# Substitutions in an antibody Fv against a DUF2203 domain-containing protein

The site on this target, a DUF2203 domain-containing protein from a Candidatus Diapherotrites archaeon, mixes acidic and hydrophobic side chains along a helix and the neighbouring surface. A binder has to cover the nonpolar patches while leaving each carboxylate either a polar partner or access to water.

Target sequence: MTRRYFTLAEAQRALPKVKLHLEKLMALQDEVIALSGVKVHAEQMDLTAHVLAININKRFHELSFKYYAELEAVTKLGVHIKDVSQGIVDFYSKLGEKDIMLCWQFDEPAILHYHTEEDGFEGRKPIQELNQKLAEEIRSLL

Starting Fv: VH: QVQLVQSGAEVKKPGASVKVSCKASGYTFHFRLMHWVRQAPGQRPEWMGWIGSFLEFAKYSQKFQDRVNLTRDTSASTVFMELINLRFEDTAIYYCIRRYLGFPWGQGTLVTVSS VL: EIVLTQSPLSLPVTLGQPASISCRSSQDPLPKYGNSELNWFQQRPGQSPRRLIYKISNRDSGVPDRFSGSGSGTDFTLRISRVEAEDIGVYYCMQLKNMILTFGQGTRLEIK

Folding the sequences together gives this model.
């Protein structure tokens, strides 16, 4: 697949749609995990217990399908999901010829940080530093 | 920032029921799992169950499954916990907890069961 | 059934000194098979609990760096490098497994 690069402005505009899908992904992940822990013992299997076991498995597969449908939708936007449970996503971008990641964690009001692929989420820096570096580069060419 | 606001304190007699509400601040079409726990005086929190957005049923702890009912009103971003056939040992602070960043807790609802 | 055992249950400490709280799980909370994590919560007097540490060692946003978590297998530790007056309260370890919450007994941190 071809990697999509975003300007900061493009990523900010995409964020409302990314947020909508990520909300669903986080909720679906929780409920799929919750269903995976439900057990119905076979030695207690009357008709009611059998129907319950079938329904739990059916719901598990239905929610898993919905999960992957949302994951596909976010992936088609060209966004890299770093961590569903913590709500972390990255947008590929450029600083000159160098790849950087515009970084957003769910509940942040906007994209406010960036990092290199090496630094990751833990090493992310304020977006203001990116703007300053761009301005310094432009001055150096003049 | 998500905040969870619960209904106010209640005083009930043994055998009665209580229904505690928990409203998430801001509108969210899909909740992550909403947990309910209670904390009796001087004791650890005790898990009661959860309710989600996509499943049509809730999951309950075995201790409470015959007496607790979790419901939701998505149009109001509100979850309800109903506990029936109250006993003296049900006196506790009841909390909703959303599986969200920081695992936020509601402010708690004191339910006192007394004669 | 998961059981979390905390030690000590009461921890008097002098301001500015370190504090250490242990939590032992009856089941390995490591996510090798996917669906559990160990967390630490602080409950100040009269307040709802607040998460400090998730997934053993990750500090939540806004939590001071004097708090740290560590551990492996079934044994886990919360450390406070320099206790401050605002740290008074009860500390709970919590294991999340398959979306079920299990809490330790709590450790009451008090100033000597």
């Amino acid at each position: 697949m071809t990697r999509r690069y975003f300007t900061l402005a493009e990523a900010q505009r995409a964020l409302p749609k990314v947020k909508l899908h990520l909300e669903k992904l986080m909720a679906l992940q929780d409920e799929v995990i919750a269903l995976s822990g439900v057990k119905v013992h076979a030695e207690q299997m009357d008709l009611t217990a059998h129907v319950l076991a079938i329904n739990i498995n059916k719901r598990f597969h239905e929610l898993s399908f919905k999960y992957y449908a949302e994951l596909e939708a976010v992936t088609k936007l060209g966004v890299h999901i770093k961590d569903v449970s913590q709500g972390i996503v990255d947008f590929y971008s450029k600083l000159g010829e160098k790849d950087i990641m515009l970084c957003w964690q769910f509940d942040e009001p906007a994209i406010l940080h960036y990092h290199t692929e090496e630094d990751g989420f833990e090493g992310r820096k304020p977006i203001q530093e990116l703007n300053q570096k761009l301005a310094e580069e432009i001055r150096s060419l003049l | 920032q998500v905040q969870l606001v619960q209904s106010g304190a209640e005083v009930k007699k043994p055998g009665a029921s209580v229904k505690v509400s928990c409203k998430a601040s801001g509108y969210t079409f899909h909740f992550r799992l909403m947990h309910w726990v209670r904390q009796a005086p001087g004791q650890r929190p005790e898990w009661m169950g959860w309710i989600g957005s996509f499943l049509e049923f809730a999951k309950y702890s075995q201790k409470f499954q015959d007496r607790v009912n979790l419901t939701r009103d998505t149009s109001a971003s509100t979850v309800f916990m109903e506990l029936i056939n109250l006993r003296f040992e049900d006196t506790a602070i009841y909390y909703c907890i959303r599986r969200y960043l920081g695992f936020p807790w509601g402010q708690g609802t004191l339910v006192t069961v007394s004669s | 059934e998961i059981v979390l055992t905390q030690s000590p249950l009461s921890l008097p400490v002098t301001l500015g000194q370190p504090a250490s709280i242990s939590c032992r799980s009856s089941q390995d909370p490591l996510p090798k098979y996917g669906n559990s994590e160990l967390n630490w919560f602080q409950q100040r007097p009269g307040q709802s609990p607040r998460r400090l540490i998730y997934k053993i060692s990750n500090r939540d946003s806004g939590v001071p760096d004097r708090f740290s978590g560590s551990g492996s297998g079934t044994d886990f530790t919360l450390r406070i490098s320099r206790v401050e007056a605002e740290d008074i309260g009860v500390y709970y370890c919590m294991q999340l497994k398959n979306m079920i919450l299990t809490f330790g007994q709590g450790t009451r941190l008090e100033i000597k």

Every structure here was predicted, and every binding outcome was computed from the modelled interface rather than measured. Binder residues carry HC (heavy chain) or LC (light chain), and unprefixed residues belong to the target. Numbering is sequential along each chain and follows no antibody scheme.

In the starting design, the first running best, CDR-H2 lay against E31 and nearby leucines, HC R32 and HC R99 formed salt bridges with D30, and CDR-H3 reached Q86 and F106.

## HC L33V, HC L55N and LC Y54Q

Predicted binding with HC L33V, HC L55N and LC Y54Q worsened greatly. HC L55 had packed against E31, L35 and L63 and hydrogen-bonded to E31 through its backbone. The polar asparagine only rested against R59, and the salt bridge from HC E56 to R59 disappeared. LC Q54 scarcely reached Q86, which the tyrosine had covered, while HC V33 still met D30. Lost packing at two sites was a plausible cause.

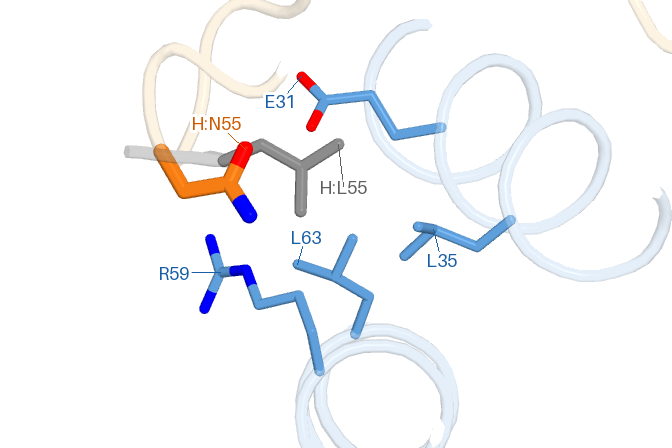
HC L55N is shown with target E31, L35, R59 and L63, with the old side chain gray, the new one orange and target residues blue. Throughout, dashed lines are the polar contacts of just the one model drawn; the discussion ignores those that don't recur across predictions.

## HC R99Q and HC L101F

Computational scoring placed HC R99Q with HC L101F below the running best. The neutral glutamine gave up the salt bridge to D30. The phenylalanine kept Q86 and F106 and exchanged Q105 for M26, while neighbouring HC Y100 lost its F106 packing and D107 hydrogen bond. Either the missing charge or the bulkier ring could have been responsible.

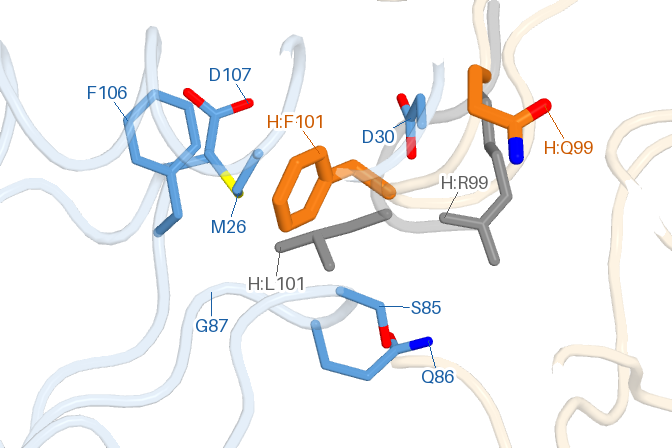
HC L101F and HC R99Q are shown with target M26, D30, Q86, F106 and D107.

## HC S53Q and LC N58D

HC S53Q with LC N58D was predicted to be a roughly neutral change and was not kept. HC residue 53 still bonded to E31 through its backbone, which may explain the tolerance of a longer side chain. LC D58 put a negative charge near E122, where the asparagine had made only marginal contact, with no evident net cost.

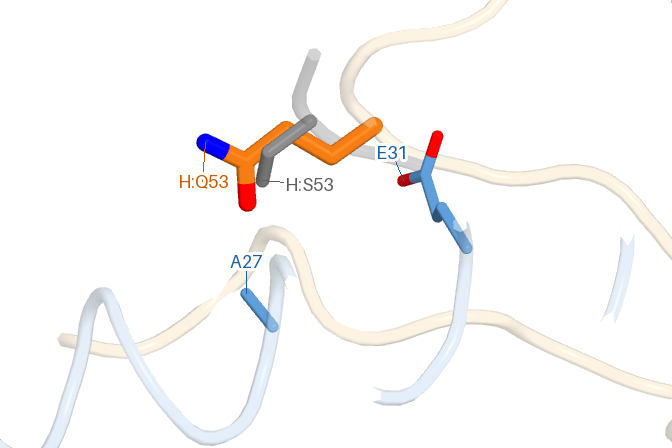
HC S53Q is shown beside target A27 and E31.

## HC R32H, HC L101T and LC K55Q

After HC R32H, HC L101T and LC K55Q, the Fv was expected to bind about as before, and the running best stood. The histidine traded the arginine's M26 packing, D30 salt bridge and S85 hydrogen bond for contact with F106. The threonine met D107 in place of Q86, Q105 and F106, and LC residue 55 remained peripheral. The contacts did not explain why these losses cost so little.

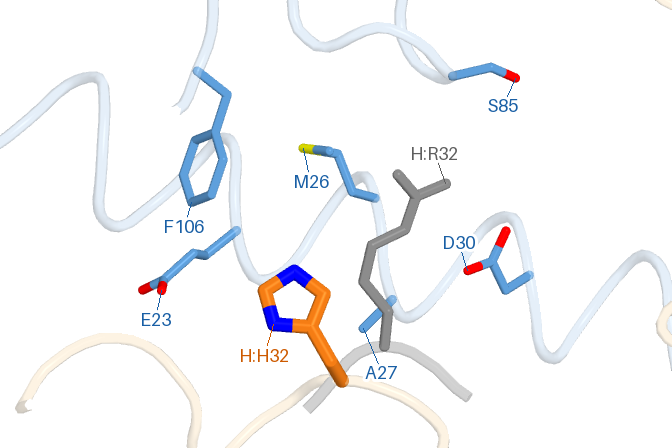
HC R32H is shown with target M26, D30, S85 and F106.

## HC S53D and HC L55Y

Between the running best and the variant with HC S53D and HC L55Y, the better predicted binder was the running best. The aspartate kept the backbone bond to E31 but brought two carboxylates close together, probably causing repulsion. The tyrosine reached R59 and hydrogen-bonded to E62, yet gave up the leucine's contacts with E31 and L35. HC F54 and HC E56 also lost their polar links to R59.

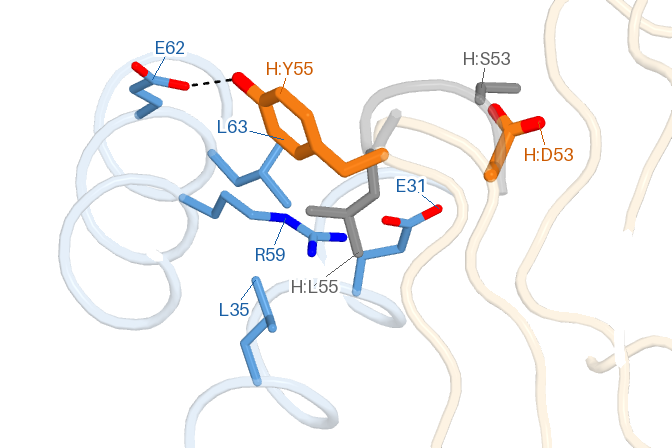
HC L55Y and HC S53D are shown with target E31, L35, R59, E62 and L63.

## HC L33Y and LC Y54G

Introducing HC L33Y and LC Y54G gave much looser predicted binding. HC L33 had rested on D30 and LC Y54 on Q86, but the variant could not be placed reliably on the target, so its contacts were unknown. Crowding by the added ring and a gap left by the removed one were both possible.

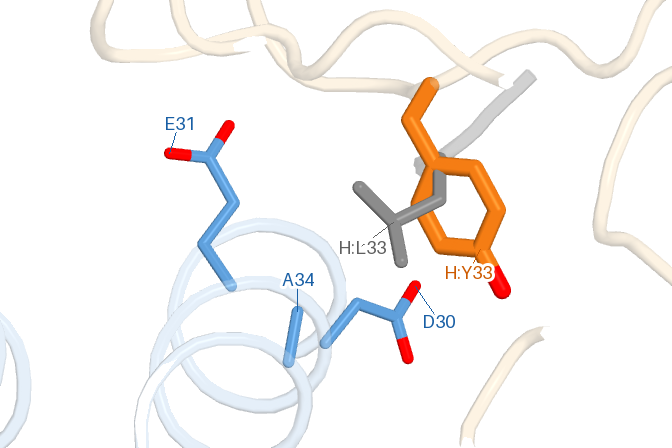
HC L33Y is shown with target D30, E31 and A34.

## HC Y100N, LC K55N and LC M99Y

Modelled binding with HC Y100N, LC K55N and LC M99Y worsened. HC Y100 had packed against F106 and D107 and hydrogen-bonded to the latter, whereas neither new asparagine held a consistent contact. LC Y99 covered D30, I33 and A34 as the methionine had, but light-chain packing against Q86 and G37 was lost. The variant appeared to shed contacts without replacing them.

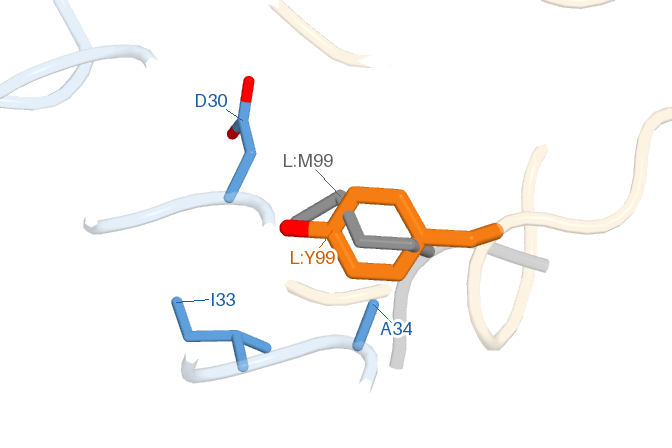
LC M99Y is shown against target D30, I33 and A34.

## HC S53A and HC F54L

Scoring of the modelled complex placed HC S53A with HC F54L above the running best, and both were carried forward. The backbone bonds from these positions to E31 and R59 survived, and the leucine still met L28, E31 and L63, though no longer A27. Elsewhere, HC F57 gained V38, HC Y100 gained M26 and HC L101 gained D107, while some other packing and the HC E56 salt bridge were lost. The smaller nonpolar pair may have let the Fv settle more favorably against the helix.

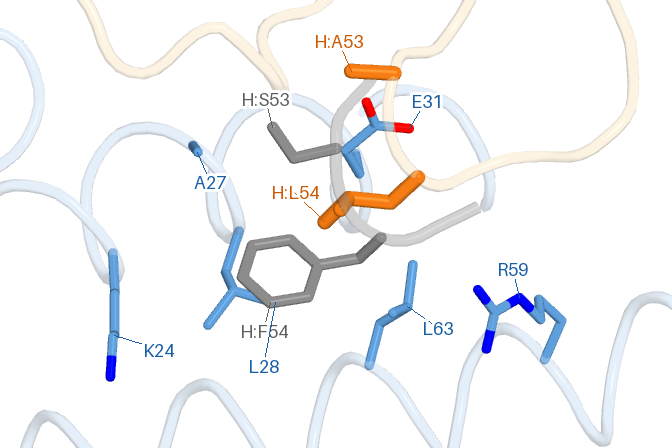
HC F54L and HC S53A are shown with target A27, L28, E31, R59 and L63.

## HC L54H, HC L55M and LC N35D

The variant with HC L54H, HC L55M and LC N35D was predicted to be a worse binder. The two leucines had supplied both nonpolar packing and backbone bonds to E31. The histidine only grazed E31 and R59, the methionine found no stable contact, and LC D35 largely lost the asparagine's packing against I33. Since methionine is also hydrophobic, shape may have mattered along with polarity.

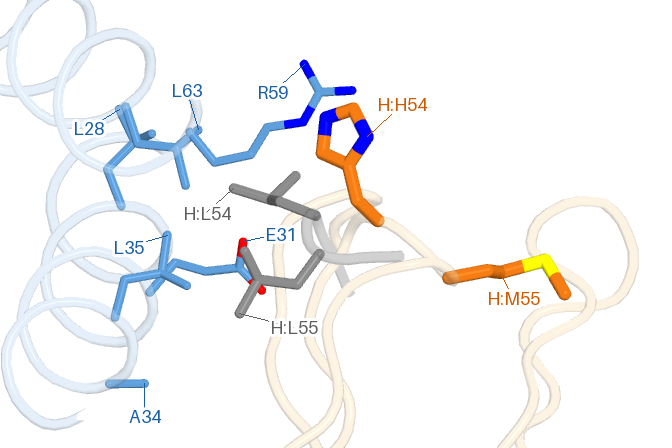
HC L54H and HC L55M are shown with target L28, E31, L35, R59 and L63.

## HC T28S, HC L55I and LC G34K

After HC T28S, HC L55I and LC G34K, the Fv was expected to bind more tightly, and it became the running best. The isoleucine preserved the leucine's backbone bond to E31 and its packing against E31 and L35. HC S28 stayed at the margin, and LC K34 made no persistent contact. The new packing arose elsewhere, between HC H30 and E23 and between HC W50 and V38, suggesting an indirect benefit that could not be assigned to one substitution.

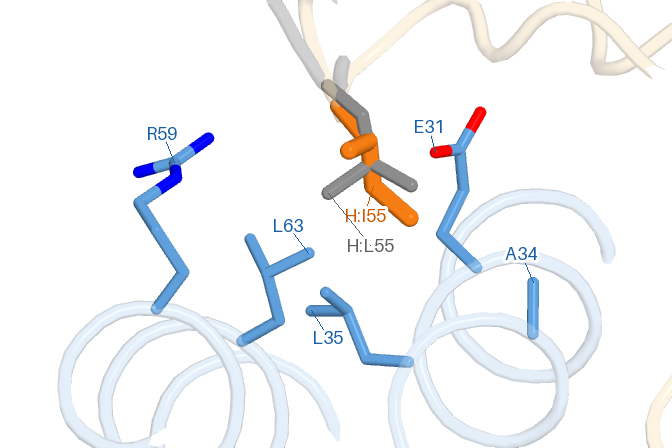
HC L55I is shown with target E31, A34, L35, R59 and L63.

## HC R99T, HC Y100G and HC L101I

Between the running best and the variant with HC R99T, HC Y100G and HC L101I, the better predicted binder was the variant, and all three substitutions were kept. The arginine's salt bridge to D30 and the tyrosine's contacts with M26, F106 and D107 were gone. However, HC I101 now packed against M26 as well as Q86 and F106, and formed a main-chain hydrogen bond with the S85 backbone. HC L33 regained D30, and LC R59 gained a backbone bond to E122. The small, flexible glycine may have let CDR-H3 fit closely enough to outweigh the losses.

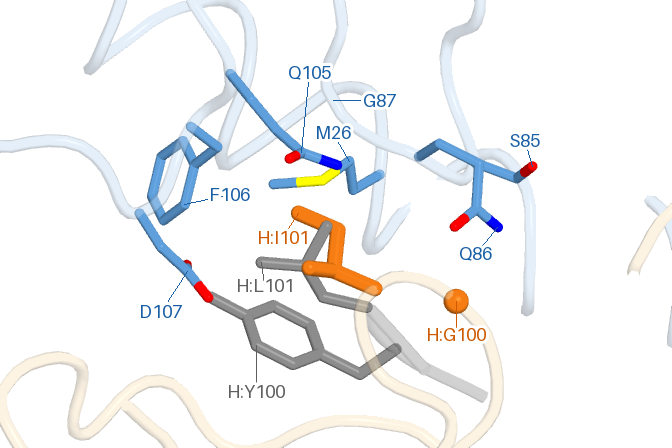
HC L101I and HC Y100G are shown with target M26, S85, Q86, F106 and D107.

## HC L54I and HC G100A

Introducing HC L54I and HC G100A gave looser predicted binding. The isoleucine kept its backbone bonds and added packing against A27 and L63. The alanine lost the glycine's light contact with S85 and Q86, and the HC I101 bond to S85 disappeared, as did the HC L33 contact with D30 and the LC R59 backbone bond to E122. This pattern suggested that an added methyl group disturbed CDR-H3, although neither substitution was tested alone.

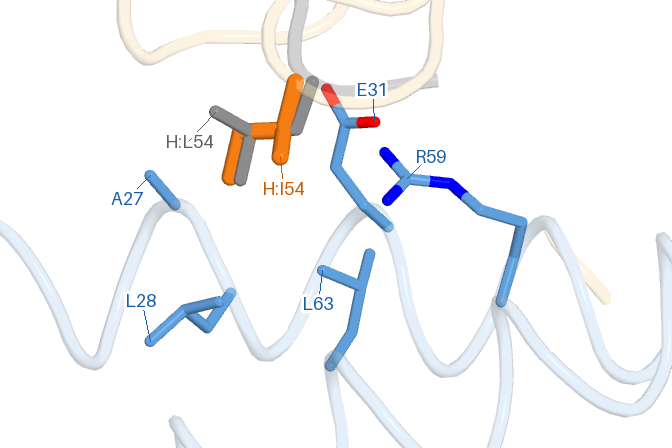
HC L54I is shown with target A27, L28, E31, R59 and L63.

## HC L54R, HC T99Y and HC G100Y

Computed binding with HC L54R, HC T99Y and HC G100Y worsened sharply. The arginine retained E31 but lost L28 and the backbone bond to R59, consistent with a poor fit for a long cation near leucines and another arginine. The tyrosines packed against D30 and F106, but HC I101 again lost its bond to S85, perhaps because the rings displaced the loop.

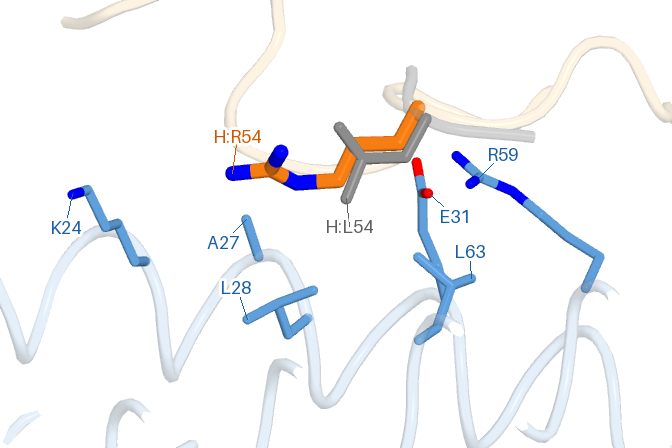
HC L54R is shown with target L28, E31, R59 and L63.

## HC Y27R, LC Y54R and LC R59K

Computational scoring placed HC Y27R, LC Y54R and LC R59K together below the running best. LC R54 kept Q86 and added a salt bridge to D83, and HC R27 reached P109. The shorter LC K59, however, made neither the salt bridge nor the backbone bond to E122, and CDR-H2 lost its bond to R59 and the HC F57 contact with V38. The new ion pair apparently did not compensate.

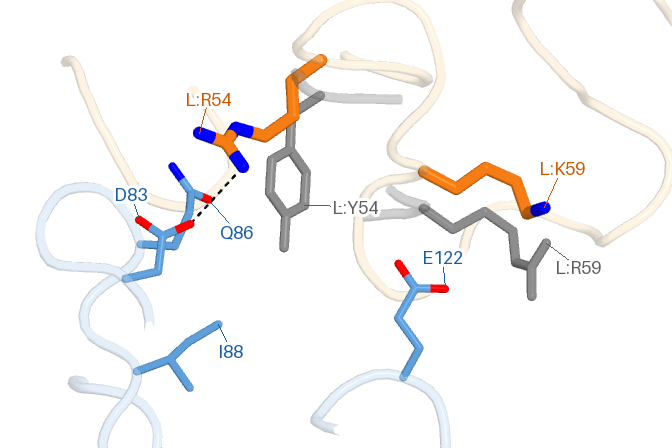
LC Y54R and LC R59K are shown with target D83, Q86, I88 and E122.

## HC Y27S and HC I101P

HC Y27S with HC I101P was predicted to be about neutral and was not adopted. HC residue 27 remained marginal. The proline preserved packing against M26, Q86 and F106 but, having no amide hydrogen, lost the bond to S85. That bond therefore seemed dispensable here, perhaps because the rigid ring held the loop in a suitable shape.

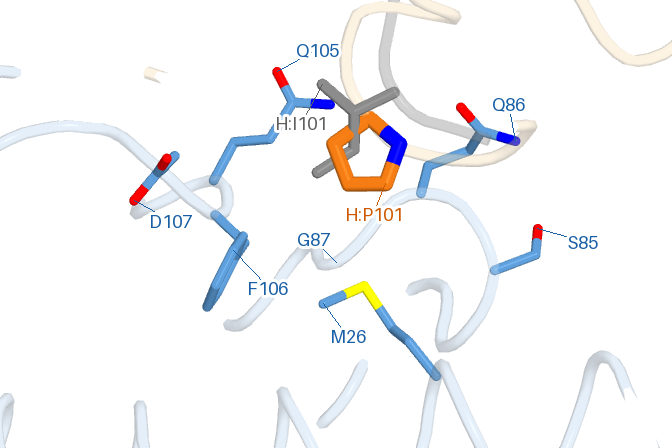
HC I101P is shown with target M26, S85, Q86 and F106.

## HC Y27W, HC I101T and LC Y54R

After HC Y27W, HC I101T and LC Y54R, the Fv was expected to bind far more loosely. The tryptophan packed along F106 to P109, and LC R54 added polar links to D83, S85 and Q86. The threonine bonded to the Q86 backbone but lost the packing against M26, Q86 and F106. Polar contacts, which carry a desolvation cost, may have been a poor exchange. Threonine had been tolerated here in the earlier CDR-H3, so any penalty probably depended on the remodelled loop or the accompanying substitutions.

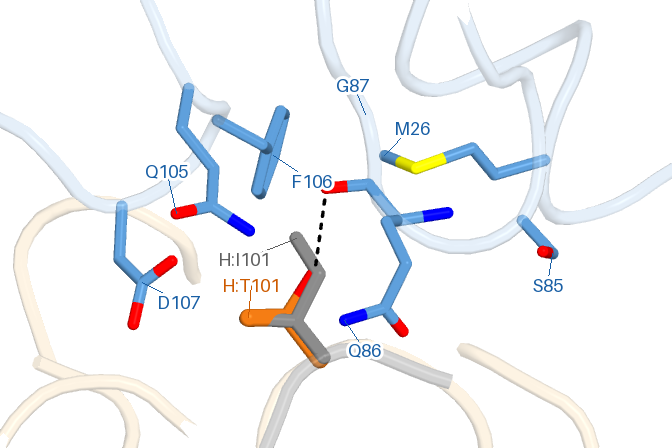
HC I101T is shown with target M26, S85, Q86 and F106.

## HC S28V, HC G102P and LC N98P

Between the running best and the variant with HC S28V, HC G102P and LC N98P, the better predicted binder was the running best. HC V28 gained L20 and HC P102 gained F106, but LC P98 lost the asparagine's hydrogen bond to S36 and its packing against G37. The bonds from HC I101 to S85 and LC R51 to Q86 also disappeared. The prolines may have restricted both loops unfavorably.

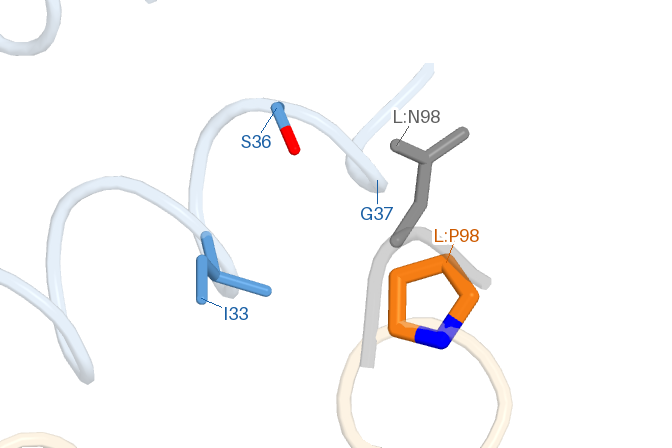
LC N98P is shown with target I33, S36 and G37.

## The final design

The overall best was the variant that introduced HC R99T, HC Y100G and HC L101I, having inherited HC T28S, HC S53A, HC F54L, HC L55I and LC G34K. It was predicted to bind far better than the starting Fv, and its interface was modelled with confidence.

Final Fv: VH: QVQLVQSGAEVKKPGASVKVSCKASGYSFHFRLMHWVRQAPGQRPEWMGWIGALIEFAKYSQKFQDRVNLTRDTSASTVFMELINLRFEDTAIYYCIRTGIGFPWGQGTLVTVSS VL: EIVLTQSPLSLPVTLGQPASISCRSSQDPLPKYKNSELNWFQQRPGQSPRRLIYKISNRDSGVPDRFSGSGSGTDFTLRISRVEAEDIGVYYCMQLKNMILTFGQGTRLEIK

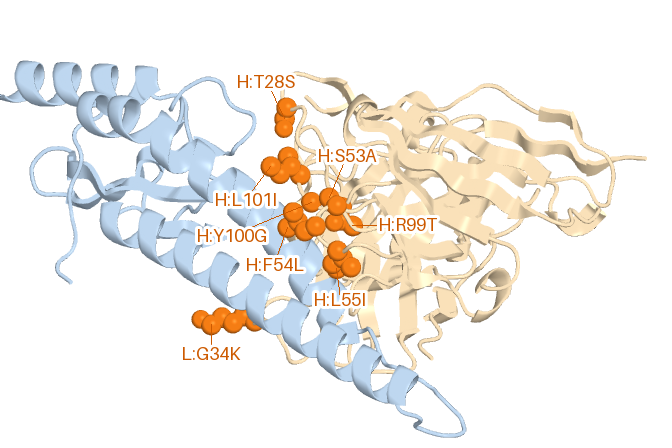
The final complex is shown with the target pale blue, the binder pale orange and side chains that differ from the start as orange spheres.

## What the target wants from a binder

The predictions favored a CDR-H2 whose backbone bonded to E31 and R59, with a small residue at HC 53, leucine at HC 54 against L28, and isoleucine or leucine at HC 55 against L35. In CDR-H3 they favored threonine and glycine at HC 99 and HC 100, followed by a compact nonpolar residue, isoleucine or proline, over M26, Q86 and F106.

Around these loops, the favored design paired HC R32 with D30, LC K55 with D83 and LC R59 with E122, although the first two binder residues had been replaceable in the starting Fv. It also kept LC N98 at S36 and LC Y54 against Q86, and every variant lacking that tyrosine fared worse.

The predictions disfavored variants with an acid at HC 53, histidine or arginine at HC 54, asparagine, tyrosine or methionine at HC 55, or larger residues in place of the CDR-H3 glycines. Because substitutions always came in groups, these preferences remain inferences. Overall, close nonpolar fit with intact CDR-H2 backbone bonds was favored over added salt bridges or aromatic bulk.